Mutating a minibinder against a bacterial HAD family hydrolase

The target was a HAD family hydrolase from Bifidobacterium.

Target sequence: MVDDSSAPIVLLDFDGVLNAFPDAIGVRYEDVGVAPVVECRGRMTDDFGPERAFRLDGVETVRLGRRGGTWHLHWSRELAANLYGLAESGVIDLRWLSTWQPYVHILDGLLGWDPDVVHNTHWYDPLTGRGRMGGKLHAVVDEVTRQLRIADAGGRPRPIVWIDDEEASVANALMLHGHEGAGPMLLVNPLAFRGISRRQWACVRRFVADPPEGPVVIYSDTMHEDGVTADRLHDIDRLPDMTGHRGL

Starting binder sequence: MSLEEILKEVKKAKSADEAAKIVKENANADEMRKIIRNLMFAIDEVYDKDKELYDLIFEKMIKVTQVLMEKQ

Modelled complex:
Amino acid sequence: MVDDSSAPIVLLDFDGVLNAFPDAIGVRYEDVGVAPVVECRGRMTDDFGPERAFRLDGVETVRLGRRGGTWHLHWSRELAANLYGLAESGVIDLRWLSTWQPYVHILDGLLGWDPDVVHNTHWYDPLTGRGRMGGKLHAVVDEVTRQLRIADAGGRPRPIVWIDDEEASVANALMLHGHEGAGPMLLVNPLAFRGISRRQWACVRRFVADPPEGPVVIYSDTMHEDGVTADRLHDIDRLPDMTGHRGL
Amino acid sequence: MSLEEILKEVKKAKSADEAAKIVKENANADEMRKIIRNLMFAIDEVYDKDKELYDLIFEKMIKVTQVLMEKQ
């Protein structure tokens, strides 16, 4: 059944979400999800250990045509399989929302994802760059607006999950929170150096299995992996410096 | 000011800083959420049509959200 109008919509980035950048902070790829403790910025941490992070056992180098460059990709095969399993079974409506938009067929091939199961969000024109300025927020707002129109017409708005290591921010969570008629949302902000953590993945599973009622936004980041309601965020809680990674 | 009047002034504002000042002086948190909701619809309506207006509304939305964050 290709029309599952009740399933939560999951808007998924690639870089910093599935494709991790531990090398940007001096953590070895082989240690992520394996070494219980690593040194990070002069401190020992378990943030990359097997109870917190998925192992980055998917490894590929890809060339994105003439202008897209060469990319060294490291992701979790386990996490990718778990996401696809939810999408294939119809539990979620999984959609790419990524600057990788023109190259999604490469990602699908690497992950073993059927493009008839996992769809690509067309949010910018790759030839002109139109729609890319200002980031992905307009595409998320577009989907929220569609769900609000459903609610205004007496229907049930679908829950939305947005997973993005940069744009699923505290500010965007607060902006999206609490609007009359909106369905529930989960924003997940992974640490780009490891991608979605095991606790964040558990948070996603709980949300899609039993979404809360009403227009609440739940926010999950490194400091609040299990998720908190957005209106309880008093300060910017993002402590790690995100500037060292290189995604699209 | 009524919410309708505040929203009208926010939409007239020529800068995001001006919009932020208007809401800081005139709106409570609940009204700011309603203003943000209206700006979300406005961005959606202009996305393909007018980049300068899109950018202005986007900046207003961000700045109003920052004011809302300060009240929490």
């Amino acid at each position: 059944m290709v029309d599952d109008s009740s399933a939560p919509i999951v808007l998924l980035d690639f870089d910093g979400v599935l494709n991790a950048f531990p090398d940007a902070i001096g953590v070895r790829y082989e240690d992520v999800g394996v070494a219980p403790v690593v040194e990070c910025r002069g401190r020992m941490t378990d943030d990359f250990g097997p109870e917190r992070a998925f192992r980055l056992d998917g490894v590929e180098t890809v060339r994105l045509g003439r202008r897209g460059g060469t990319w060294h990709l490291h992701w979790s095969r386990e996490l990718a399989a778990n996401l696809y399993g939810l999408a294939e079974s119809g539990v979620i409506d999984l959609r790419w929302l990524s600057t990788w938009q023109p190259y999604v067929h490469i990602l699908d091939g690497l992950l073993g994802w059927d493009p008839d199961v996992v769809h690509n969000t067309h949010w910018y024109d790759p030839l002109t760059g139109r729609g890319r300025m200002g980031g992905k927020l307009h595409a998320v707002v577009d989907e929220v607006t569609r769900q609000l129109r459903i609610a205004d017409a007496g229907g049930r708005p679908r829950p939305i999950v947005w997973i993005d290591d940069e744009e699923a921010s505290v500010a965007n969570a607060l902006m999206l929170h609490g609007h009359e008629g909106a369905g529930p949302m989960l924003l997940v902000n992974p640490l780009a150096f490891r991608g979605i953590s095991r606790r964040q993945w558990a948070c996603v599973r709980r949300f899609v299995a039993d979404p809360p009622e009403g227009p609440v936004v739940i926010y999950s980041d490194t400091m609040h992996e299990d998720g908190v309601t957005a209106d309880r965020l008093h300060d910017i809680d993002r402590l790690p410096d995100m500037t060292g990674h290189r995604g699209l | 000011m009524s919410l309708e009047e505040i929203l009208k002034e926010v939409k007239k504002a020529k800068s995001a800083d001006e919009a932020a000042k208007i809401v800081k002086e005139n709106a409570n948190a609940d009204e700011m959420r309603k203003i943000i909701r209206n700006l979300m619809f406005a961005i959606d309506e202009v996305y393909d049509k007018d980049k300068e207006l899109y950018d202005l509304i986007f900046e207003k939305m961000i700045k109003v959200t920052q004011v809302l964050m300060e009240k929490q």

All structures and binding outcomes described here came from prediction, and none was measured.

The first mutant was E45D + M69K. The binder's E45, in helix 3, had no steady partner, while M69, in helix 4, lay against the target's A171, L174 and I236. As a result of these mutations, predicted affinity was lost relative to the starting design, which remained the current lead. The model could not place the mutant reliably. A charged lysine would be a poor occupant of that nonpolar patch, although E45D may have contributed.

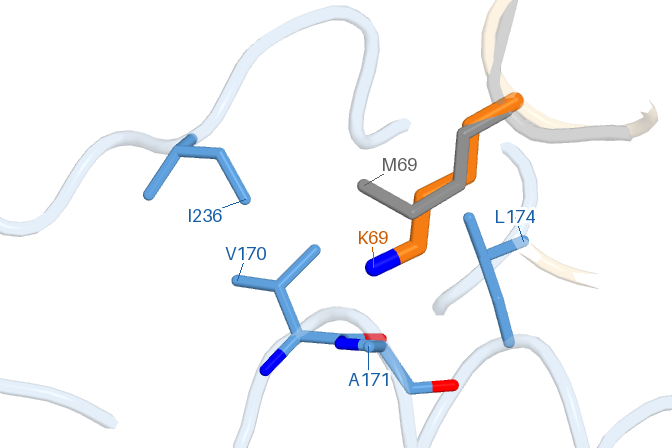
M69K is overlaid on the earlier pose near target A171, L174 and I236, with the old side chain gray, the new one orange and target residues blue. These views use one predicted model apiece and draw its polar contacts as dashes; a bond that most other predictions lack is treated as absent in the text.

In K51E + M61L, both mutations fell in the binder's helix 4. K51 had no stable contact, and M61 rested on the target's M175. According to the structural model, binding was about the same, and neither mutation was kept. L61 still met M175, E51 grazed the target's M133, and the binder's I62 picked up the target's P240. Leucine resembles methionine in size and hydrophobicity, so it plausibly did the same job.

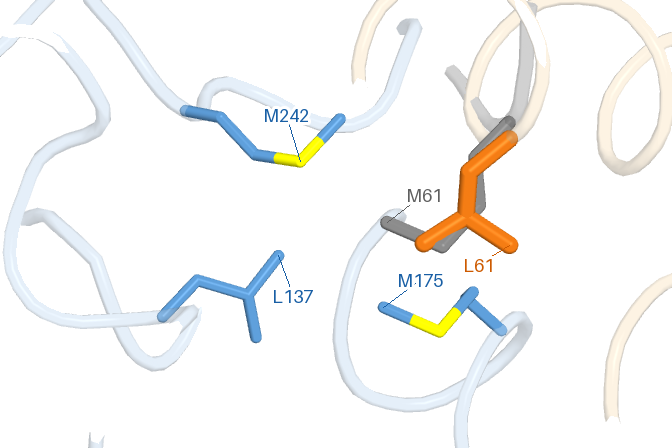
M61L is shown with target L137, M175 and M242.

Next came R33K + I62L. The binder's R33, in helix 3, hydrogen-bonded through its backbone to the target's H179, and I62, in helix 4, had no regular partner. Scored against the current lead, this mutant's predicted binding was worse, and no dependable pose emerged. The contacts did not explain this, since lysine preserves both the backbone and the positive charge.

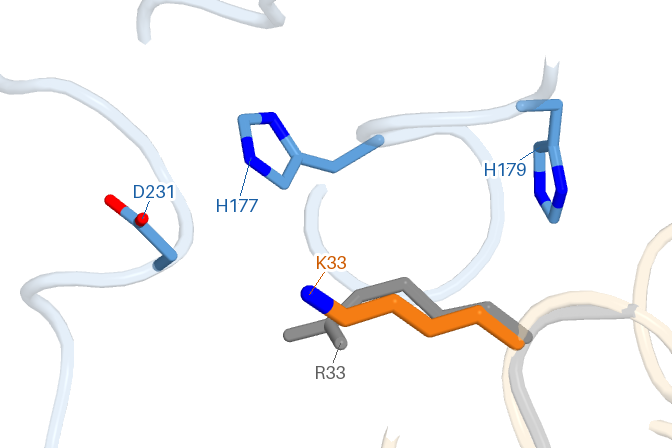
R33K is overlaid on the earlier pose near target H177, H179 and D231.

F41E + T65W altered the binder's F41, which sat on the target's T145 and L148 from helix 3, and T65, which met the target's M175 from helix 4. Carrying this pair, the design was predicted to be a weaker binder than the current lead, and its position on the target was uncertain. Glutamate would put a charge where an aromatic ring had covered nonpolar surface, and tryptophan might not fit a threonine's space. Either could have been responsible.

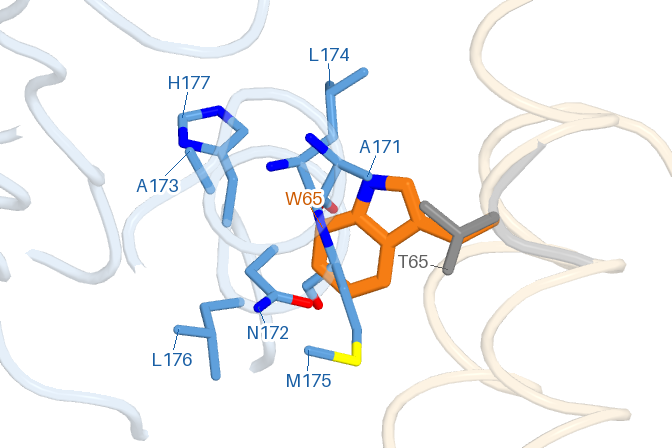
T65W is overlaid on the earlier pose beside target residues A171 to H177.

R33N + M40L paired the binder's R33, with its backbone bond to the target's H179, with its helix 3 neighbor M40, which lay against the target's V141 and H179. The computed result was weaker binding, with no trustworthy arrangement of the complex. Branched leucine may not have fitted where flexible methionine did, but R33 had now changed in two weaker mutants and was equally suspect.

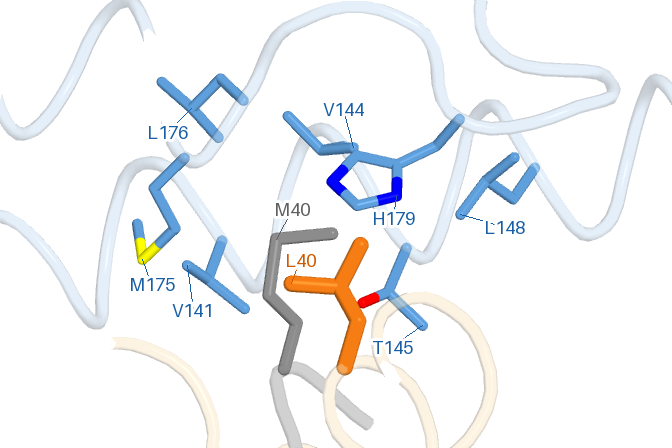
M40L is shown with nearby target residues, including V141, L148 and H179.

M40N + Q72E again replaced the methionine that met the target's V141 and H179, along with the binder's last residue, which had no lasting contact. Due to these mutations, the modelled interaction was undermined, and the binder found no well-defined placement. Short, polar asparagine would cover valine poorly, which again suggested a need for methionine's shape. The added negative charge at the terminus could also have mattered.

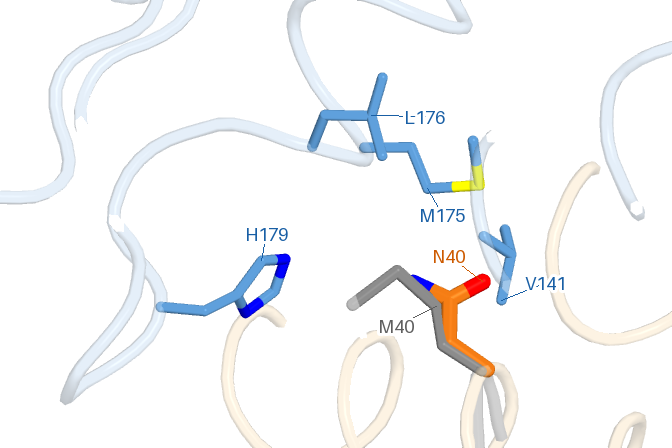
M40N is overlaid on the earlier pose near target V141, M175, L176 and H179.

In R37N + Y54R, the binder's R37 in helix 3 had lain along the target's L148 and H179 and hydrogen-bonded to the backbone of E180. Y54, in helix 4, had only brushed the target's H138. Predicted affinity fell as a result of the pair, and the pose was unresolved. Arginine offers a long stalk for packing and a tip that donates hydrogen bonds, and asparagine was probably too short to do both. The effect of Y54R could not be separated.

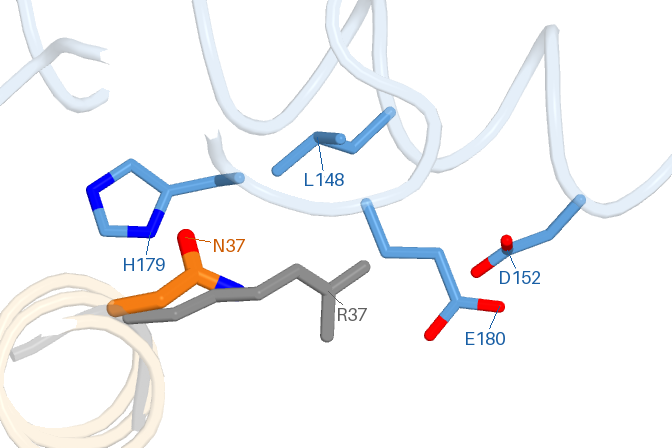
R37N is overlaid on the earlier pose near target L148, D152, H179 and E180.

F41A + M61S changed the binder's ring on the target's T145 and L148 and its methionine on the target's M175. According to the model, binding decreased, and no convincing complex formed. Both replacements were much smaller than the originals, so the likely cost was lost hydrophobic packing from helices 3 and 4 at once.

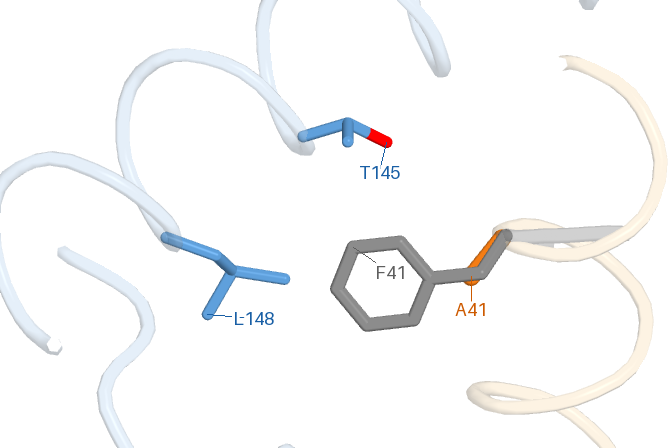
F41A is overlaid on the earlier pose beside target T145 and L148.

R37I + M40F replaced the binder residues that shared the target's H179, with R37 also reaching L148 and E180, and M40 reaching V141. Set against the current lead, the mutant was predicted to bind worse and could not be docked with confidence. Isoleucine has no side-chain donor for the E180 backbone, and a rigid ring may not have suited methionine's space. With leucine, asparagine and phenylalanine all appearing in weaker mutants, hydrophobicity alone seemed insufficient at position 40.

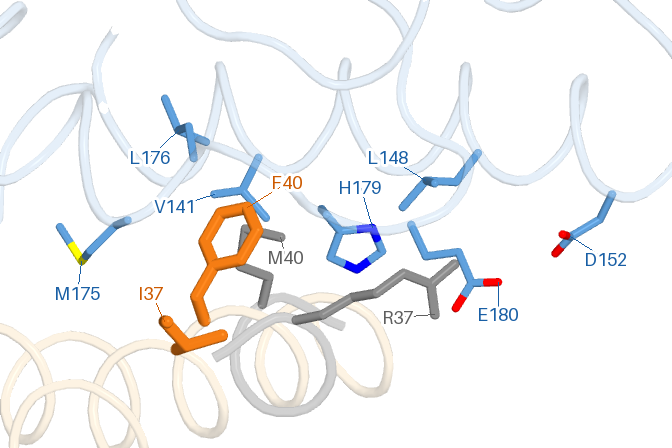
R37I + M40F is shown with target residues including V141, L148, H179 and E180.

The following mutant was D44F + M61I. The binder's D44, in helix 3, formed a salt bridge with the target's R149 while sitting near the like-charged D142, and M61 contacted the target's M175. Carrying these mutations, the design was expected to bind more weakly, and its pose was indeterminate. Phenylalanine would remove the repulsion but also the salt bridge, perhaps a poor trade. Isoleucine, branched closer to the backbone than the apparently tolerated leucine, may also have fitted badly.

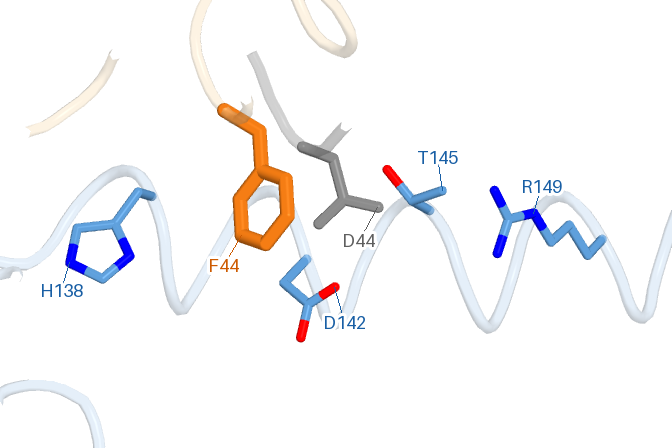
D44F is shown with target H138, D142, T145 and R149.

Y54H + M69K combined the binder's light contact on the target's H138 with its methionine on A171, L174 and I236. The computation gave weaker binding and no settled placement. M69K had now accompanied a loss with two different partners, strengthening the inference that this patch disfavored charge, though the mutation was never tested alone.

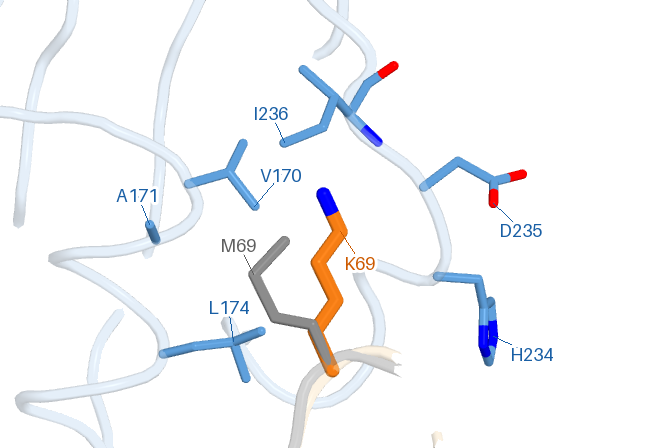
M69K is overlaid on the earlier pose near target residues including A171, L174 and I236.

In Y47K + K51E, the binder's Y47, in the loop between helices 3 and 4, had only skimmed the target's H138, and K51 had lacked a steady partner. Due to this pair, the predicted interaction was greatly reinforced, and the mutant became the current lead, carrying both mutations forward. K47 formed a salt bridge with the target's D142, while E51 lay against the target's R130 and formed another. The binder's Y54 also gained a hydrogen bond to H138, and its F58, already on the target's L137, reached V141.

Matching opposite charges probably anchored this end of the interface, and K47 may have eased the repulsion between the binder's D44 and the target's D142. K51E had brought no gain alongside M61L, so its value may have depended on K47.

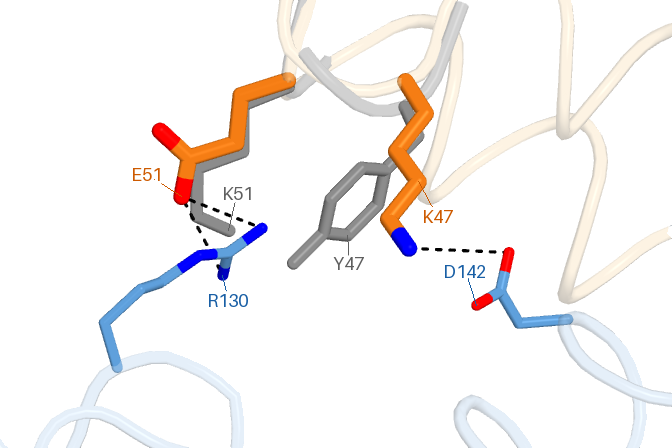
Y47K + K51E is shown with target R130 and D142, with the old binder overlaid on the new pose.

F41A + T65I was made on this new lead, where the binder's F41 covered the target's T145, L148 and R149, and T65 touched M175. As a result, predicted affinity dropped sharply, and the model no longer located the binder reliably. Every mutant lacking the F41 ring had fared worse, suggesting that its broad surface mattered even with the new salt bridges available. Both replacements of T65 had been bulkier, however, so crowding there remained possible.

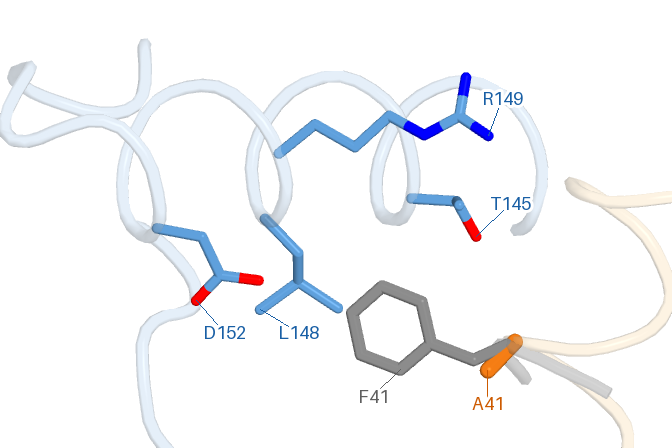
F41A is shown with target T145, L148, R149 and D152.

Then came R37D + L68A. In the current lead, the binder's R37 formed a salt bridge with the target's D152, lay against H179 and E180, and bonded to the E180 backbone. L68, in helix 4, rested on the target's L174. According to the model, binding decreased greatly, leaving no credible pose. Aspartate would lose arginine's reach and present a negative charge to acidic neighbors, while alanine would probably leave L174 less covered.

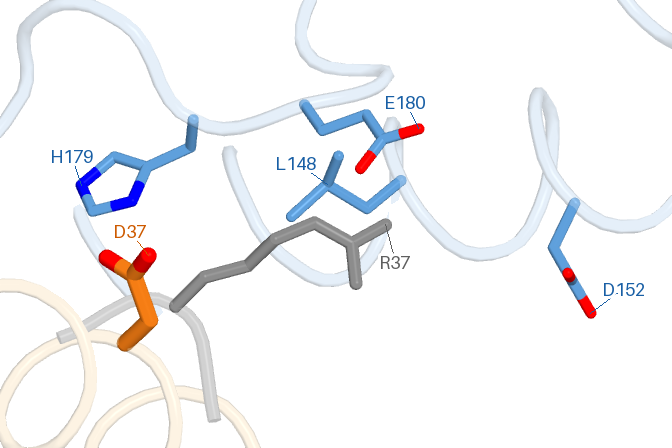
R37D is shown with target L148, D152, H179 and E180.

L3I + Q72L changed the binder's helix 1 and its terminal residue, neither site having a consistent target contact. Scored against the current lead, the mutant's predicted binding was better, and it became the lead with both mutations. I3 still had no steady partner, but L72 settled against the target's H234 and hydrogen-bonded through its backbone to R238. The binder's R37 also regained the target's L148. A nonpolar side chain tying down the terminus was the likelier explanation, although an indirect effect of L3I was not excluded.

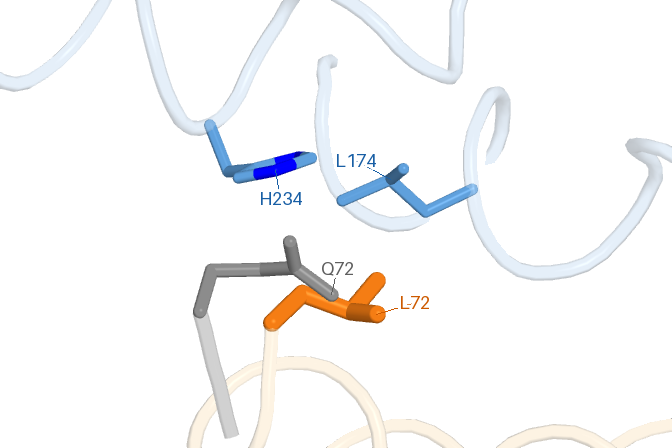
Q72L is shown with target L174 and H234.

R37I + E51V replaced the binder's arginine on the target's L148, D152, H179 and E180, and the glutamate paired with the target's R130. Carrying these mutations, the design was predicted to be a far weaker binder, and neither was kept. I37 retained only H179, and V51 scarcely reached R130. The binder's F41 gained a backbone hydrogen bond to R149, but its R33 lost the bond to H179 and its M61 left M175. Shorter, uncharged side chains could not make either salt bridge, which probably loosened the wider interface.

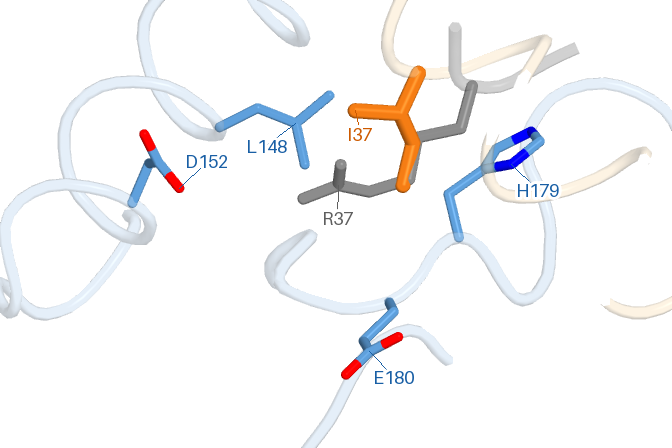
R37I is shown with target L148, D152, H179 and E180.

The best design overall carried L3I + Y47K + K51E + Q72L. It was predicted to bind far better than the start, with a confidently modelled interface.

Final binder sequence: MSIEEILKEVKKAKSADEAAKIVKENANADEMRKIIRNLMFAIDEVKDKDEELYDLIFEKMIKVTQVLMEKL

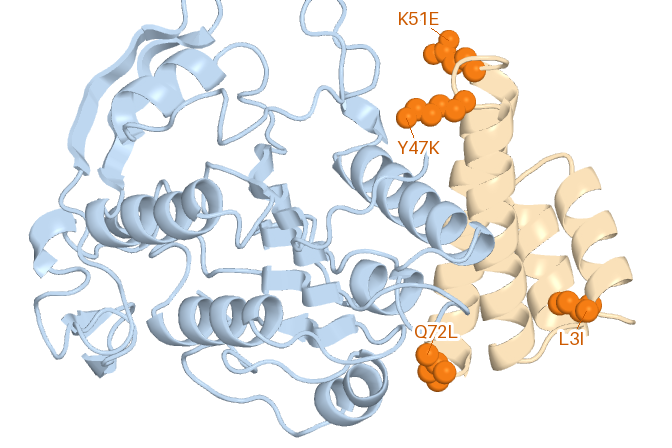
The final complex shows the target in pale blue, the binder in pale orange and the side chains that differ from the start as orange spheres.

For this target, the predictions favored hydrophobic packing from binder helices 3 and 4, bordered by complementary charges. Because mutations came in pairs, each positional preference remains an inference. The packing called for a large ring at binder position 41 over the target's T145, L148 and R149, and nonpolar side chains at I36 against H179, F58 against L137, H138 and V141, and M69 against A171 and L174. Position 61 seemed to accept methionine or leucine against the target's M175, with a modest threonine beside it at 65. Leucine at 72 extended the contact to the target's H234.

Among the polar residues, the predictions favored the binder's long, positive R37 toward the target's D152 and E180, D44 toward R149, K47 toward D142, E51 toward R130, and Y54 hydrogen-bonded to H138. They also supported keeping the binder's R33, which finally bonded to the backbone of the target's L174 and H177 as well as to H179, and M40, although it had no steady contact in the final model. They argued against shrinking or charging the hydrophobic contacts, adding bulk at 65, shortening R37, or exchanging a salt-bridging residue for a nonpolar one.